Client: The site has a histidine near the start of a helix. What protein is it in, and what are we starting from?

Consultant: The manganese transport regulator from Bacillota, facing a 64-residue helical minibinder. All structures and outcomes here are computed, and none is confirmed by experiment.

Target: MNSDDFYTVRGYEILEKENKPLTHSMEDYLEMIYRKSLEGGYTRINILAESLNVQPPSATKMVQKLTKLGFIKYKKYGIIQLTEKGENMGAFLLNRHRIIESFFKIIGVEEDLLVNIELMEHNITKDALDKIQRLNNFFKDNADIKESFSKYMKNK

Starting binder: MTLEEKIEKTKARIAKLKVREDEIYDEGEDSESRRRRMARVLAQLKASSLYLMGLLAIKAFLNN

The two are predicted to dock like this:
Amino acid sequence: MNSDDFYTVRGYEILEKENKPLTHSMEDYLEMIYRKSLEGGYTRINILAESLNVQPPSATKMVQKLTKLGFIKYKKYGIIQLTEKGENMGAFLLNRHRIIESFFKIIGVEEDLLVNIELMEHNITKDALDKIQRLNNFFKDNADIKESFSKYMKNK
Amino acid sequence: MTLEEKIEKTKARIAKLKVREDEIYDEGEDSESRRRRMARVLAQLKASSLYLMGLLAIKAFLNN
Repeated sequence: MNSDDFYTVRGYEILEKENKPLTHSMEDYLEMIYRKSLEGGYTRINILAESLNVQPPSATKMVQKLTKLGFIKYKKYGIIQLTEKGENMGAFLLNRHRIIESFFKIIGVEEDLLVNIELMEHNITKDALDKIQRLNNFFKDNADIKESFSKYMKNK
Repeated sequence: MTLEEKIEKTKARIAKLKVREDEIYDEGEDSESRRRRMARVLAQLKASSLYLMGLLAIKAFLNN
């Protein structure tokens, strides 16, 4: 099992164990916090609000909820950092996003890619995500077949 | 309605449903009414997401 498979399995186990305690908005926030944490180890309300296209009071309310749920630490000077639980969930959410992103790129979806992936990713089942990842790996391992598929998609 | 208009309308619907999901979550109490309303919102989110995926698949074919 490669590292991407590990994060996918662990993330669904966490969701099942907690009976899916996160709303779709909470997932969007955790994924974005994780992305920003990879850049500099933390983030802030104004960065999140801008990135998610929400008003700062809405972002503050959500960050407070995620703090109470144990996913983040909201520190002095407005610093937002992930807990270990938050890191694990964020890694799963980002991995799920990247699997769907790779699939859409293979089939030629480019316009509004990020926004569309984020709107759809919350409802994909474990089995569907696994099959998409296997399809992505198949094309990665078979460049000649990927090229033929790309030509087919262009010709319709 | 054009394909692009259907895509944008579906994105907007999903955004509204996410706000509704948060509102129901924030009520806090565990009641049969709250569970039914949450189940309905989640079903609507799933349906709208599947519809959006279908629209994007059609767009990808038409643009290639």

The histidine is the target's H24. The binder's first helix lies against it and T23, while the second runs past the target's L119 and M120 toward E111. Each mutant is compared with the template, the best design so far.

Client: How do I14→V and E21→R affect the bound state?

Consultant: They are predicted to destabilise it severely, leaving no reliable pose. In the template, I14 rests on the target's L119, and E21 hydrogen-bonds to the backbone and side chain of H24. Arginine probably cannot replace glutamate as an acceptor, though valine's shorter reach may also matter.

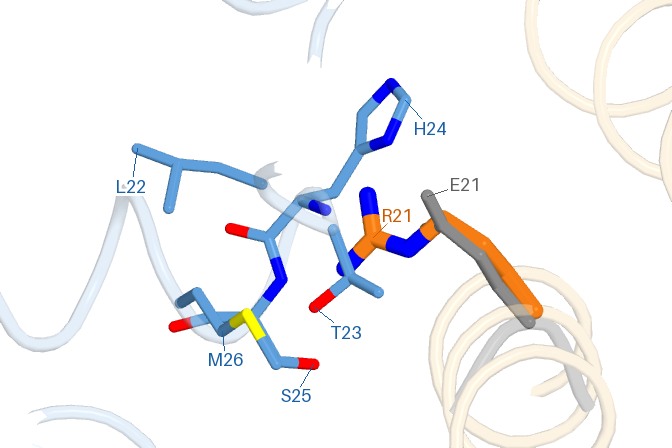
E21→R on the template's pose near T23 and H24, with the old side chain gray, the new orange and target residues blue. Here and below, any dashes link polar atoms that lie close in one sampled model; the text counts only contacts that most of the models share.

Client: Are K18→R, Y25→F, D30→N and L50→F favourable together?

Consultant: Yes, the prediction is favourable, and this becomes the template. R18 keeps lysine's contact with the target's H24 and salt bridge to D28. F25 still meets T23 and M26 and adds L69, a greasy patch that may suit a ring without a hydroxyl. N30 and F50 make no lasting contact, and no edit can be credited alone.

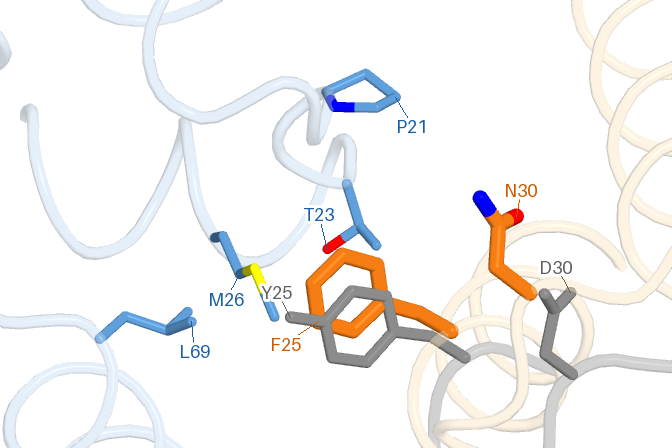
Y25→F and D30→N, with the target's P21, T23, M26 and L69.

Client: Would K46→E with M53→E strengthen binding?

Consultant: No, predicted binding weakens sharply, with no dependable placement. K46 only grazes the target's N123, but M53 lies on L119 and M120. A charge against those hydrophobic side chains is the likelier problem.

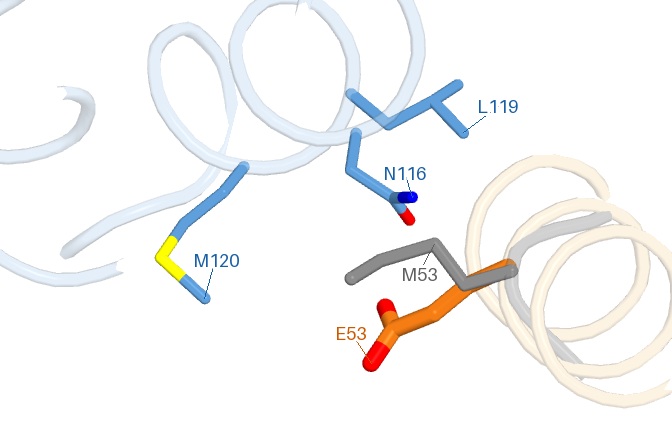
M53→E on the template's pose near N116, L119 and M120.

Client: Does the mutant with D22→Q and M53→I outperform the template?

Consultant: It does in the prediction, and both edits carry forward. Q22 gives up aspartate's hydrogen bond to the target's S25 but keeps the one to T23 and now nestles against it. I53 retains the hydrophobic contact with L119 and M120. The binder's K46, S49 and F50 also engage N123, so the gain may be spread out.

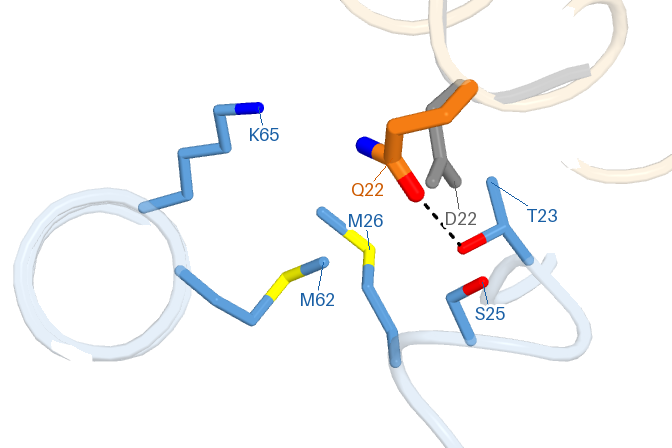
D22→Q beside the target's T23, S25 and M62.

Client: Do R18→H and E21→Y cost us anything?

Consultant: Yes, a great deal of predicted binding, and the pose becomes uncertain. R18 reaches the target's H24, S25 and D28, while E21 accepts a backbone hydrogen bond from H24. Two largely uncharged rings probably cannot reproduce that network.

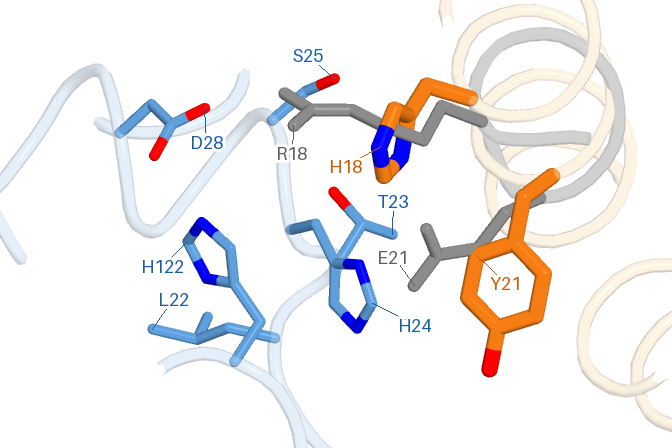
R18→H and E21→Y around the target's T23, H24, S25 and D28.

Client: Does K16→R give better affinity?

Consultant: No, predicted affinity is about equal. Neither side chain holds a contact with the target, so we keep the template.

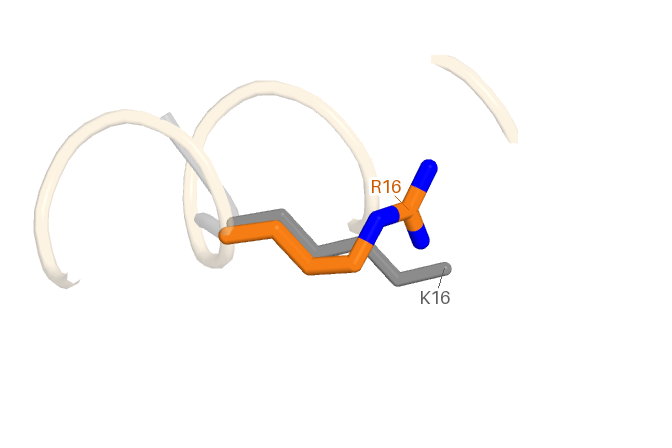
K16→R, with no target residue close enough to draw.

Client: What does Q22→R do to the bound state?

Consultant: It strongly destabilises the modelled complex, and no credible pose remains. Q22 fits against the target's T23 and hydrogen-bonds to it. Aspartate and glutamine both sit here, so arginine may be too long, or repelled by the target's nearby K65.

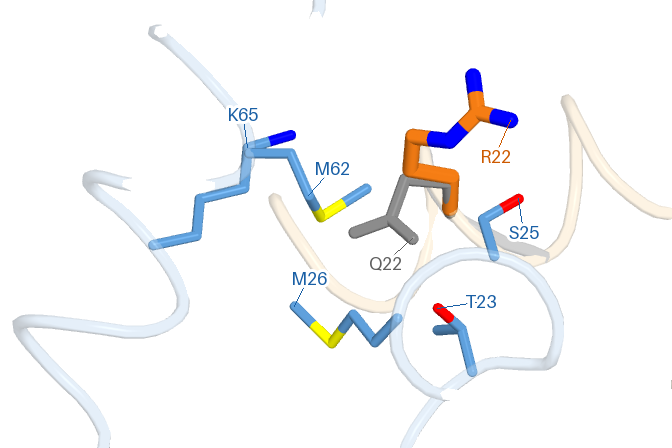
Q22→R on the template's pose near T23, M62 and K65.

Client: Is the combination of I14→A, D26→N, L45→K and A60→G favourable?

Consultant: No, it is predicted to be highly unfavourable, with no settled pose. Asparagine removes the charge that pairs D26 with the target's K65, and lysine puts a charge where L45 leans on H24. I14 and A60 only brush the target, though glycine may loosen the helix. The blame cannot be divided.

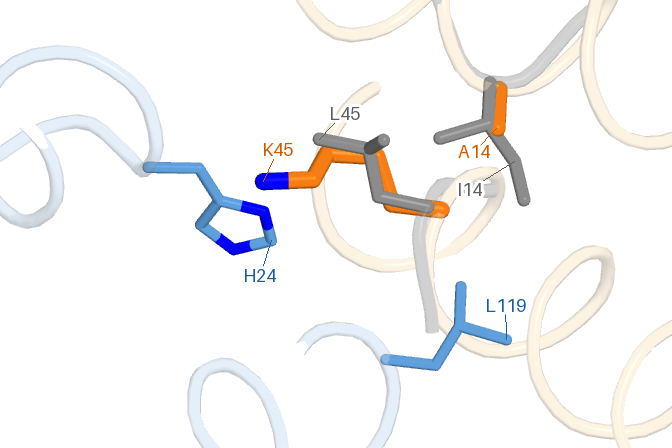
L45→K and I14→A on the template's pose near H24 and L119.

Client: With F25→Y, D26→Y, I53→L and N63→Y, would binding get stronger?

Consultant: No, it is expected to get much weaker, and the binder shifts. Y25 loses the target's P21 and L69, while Y26 trades the K65 salt bridge for contact with K61. L53 leaves L119 for F104, keeping M120, and Y63 loses asparagine's hydrogen bond to E111. The new contacts apparently fail to compensate.

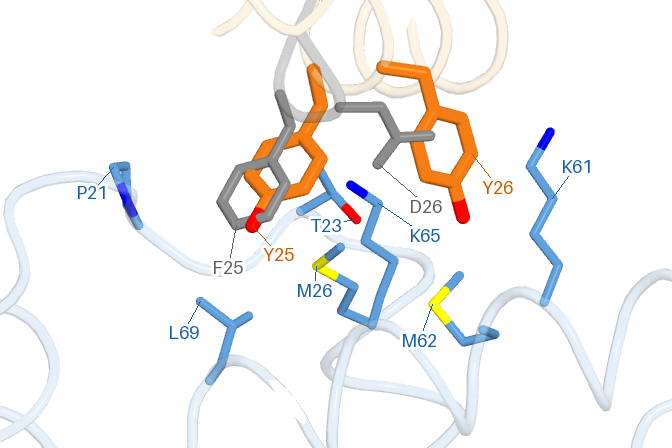
F25→Y and D26→Y among the target's P21, K61, K65 and L69.

Client: Does K46→A with I53→M beat the template?

Consultant: No, it falls far short in the prediction. A46 scarcely reaches the target's N123, and the binder's F50 loses that contact too. M53 holds L119 but not M120. Methionine reached both in an earlier template, so the loss may depend on its surroundings.

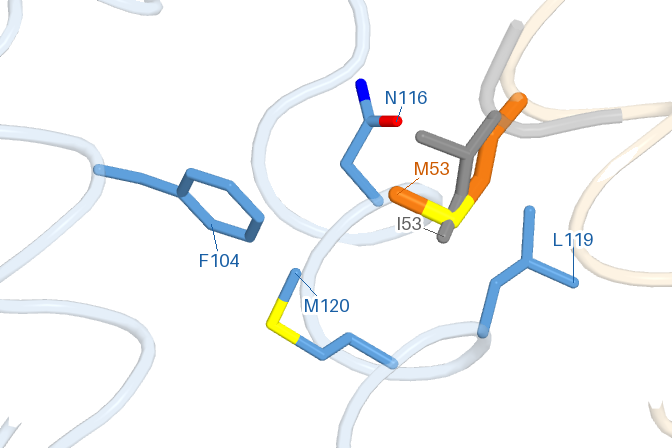
I53→M near the target's F104, L119 and M120.

Client: Is there a cost to I14→S, R18→A, L52→T and K59→P?

Consultant: Yes, a heavy predicted one, with no trustworthy pose. Alanine cannot form R18's salt bridge to the target's D28, nor proline those of K59 to E111 and D112, and proline probably disrupts the helix. The other edits put polar groups near L119.

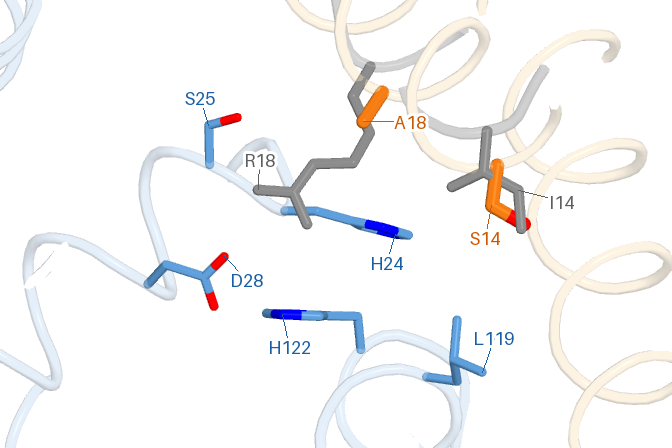
R18→A and I14→S near the target's H24, D28 and L119.

Client: Do L45→A and K59→R improve affinity?

Consultant: No, predicted affinity is poorer. A45 no longer reaches the target's H24. R59 pairs with D112 but loses lysine's hold on E111, and the binder's S49 drops its hydrogen bond to N123. Either edit could be responsible.

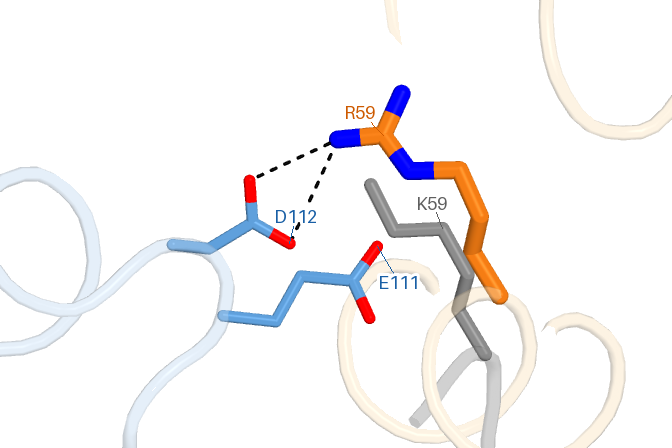
K59→R beside the target's E111 and D112.

Client: How does the bound state respond to E21→S, Q22→L, F50→H and L52→R?

Consultant: It is greatly destabilised in the prediction, which finds no convincing pose. Serine is probably too short to replace E21 at the target's H24, and leucine cannot hydrogen-bond to T23. Histidine changes the ring against N123, while arginine brings a charge to L119.

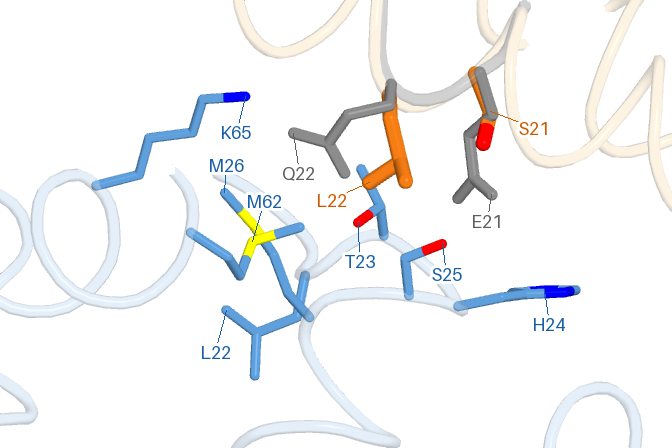
Q22→L and E21→S on the template's pose near T23, H24 and S25.

Client: Is E23→A favourable?

Consultant: It is predicted to be neutral. The binder's position 23 has no persistent target contact with either residue, and the template stays.

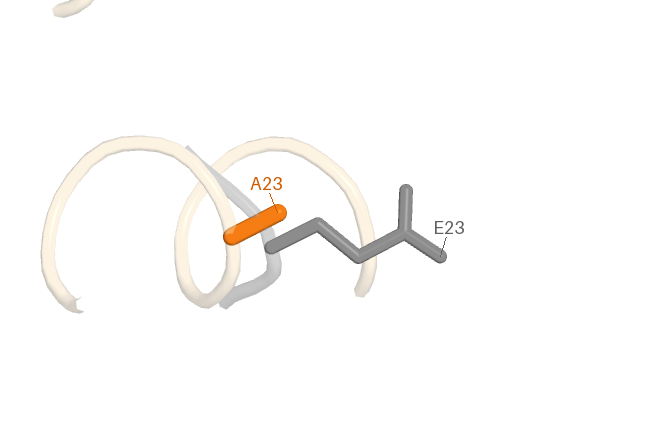
E23→A, with no target residue within drawing range.

Client: Would R18→H, E21→D, Q22→D and K59→I tighten binding?

Consultant: No, computed binding is far weaker, without a well-defined pose. Histidine and isoleucine likely forfeit the salt bridges to the target's D28, E111 and D112. D21 keeps its charge but may fall short of H24. Aspartate at 22 was tolerated earlier, making it a weaker suspect.

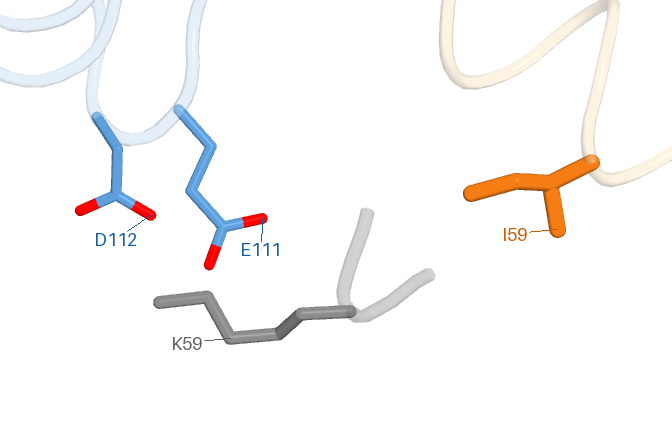
K59→I on the template's pose near E111 and D112.

Client: Does L52→A outperform the template?

Consultant: Yes, it is predicted to, and it becomes the new template. Alanine still touches the target's L119, and the binder's K59 loses some packing against E111, so the contacts do not explain the gain. Perhaps a smaller side chain lets the helix settle more comfortably.

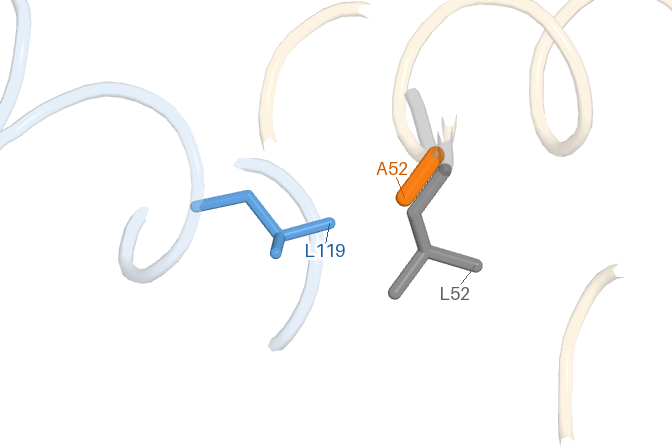
L52→A beside the target's L119.

Client: Do we give up anything with R35→Q and K46→A?

Consultant: Yes, predicted binding drops. Position 35 has no regular target contact either way. A46 still touches the target's N123 and adds a backbone hydrogen bond, yet the pair brings no benefit.

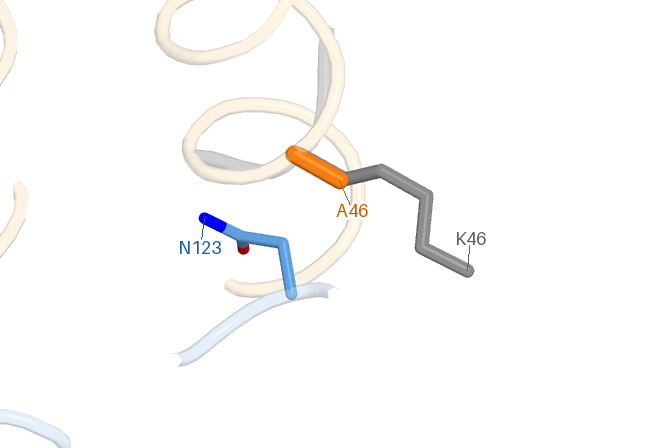
K46→A, from the double mutant, beside the target's N123.

Client: Does K46→A alone give better affinity?

Consultant: No, predicted affinity is poorer, so this edit is enough to cause a loss. Both residues contact the target's N123, but lysine's long chain probably covers it better, or its charge helps.

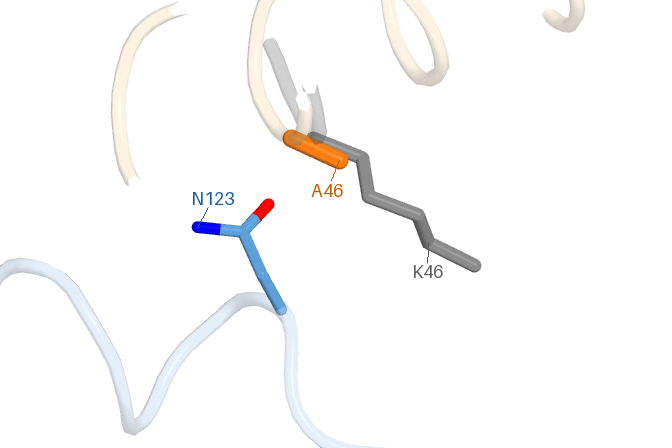
K46→A alone beside the target's N123.

Client: Which design comes out best?

Consultant: The one carrying K18→R, D22→Q, Y25→F, D30→N, L50→F, L52→A and M53→I. It is predicted to bind far better than the start, with a confidently modelled interface.

Final binder: MTLEEKIEKTKARIAKLRVREQEIFDEGENSESRRRRMARVLAQLKASSFYAIGLLAIKAFLNN

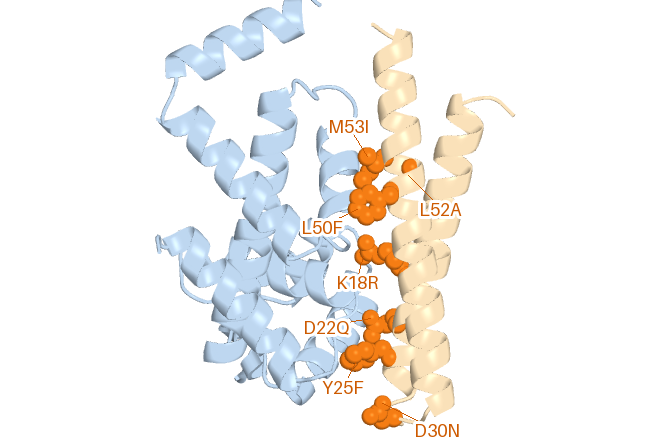
The final complex, with the target pale blue, the binder pale orange and side chains that differ from the start as orange spheres.

Client: What does this target want from a binder?

Consultant: On the first helix, the predictions favour a polar network around the target's T23, H24 and D28, made by a long cation at 18, glutamate at 21 and glutamine at 22. Beside it, they favour phenylalanine at 25 against M26 and L69, and aspartate at 26 facing K65.

On the second helix, they favour leucine at 45 against H24, and a small residue at 52 and isoleucine at 53 on the L119 and M120 patch. K46, S49 and F50 surround the target's N123, and lysine at 59 bridges E111 and D112.

Single edits support only alanine over leucine at 52, keeping lysine at 46 and avoiding arginine at 22, with freedom for the swaps at 16 and 23. Combined edits suggest, less firmly, avoiding charges against the hydrophobic patch, lost salt bridges and helix-breaking residues.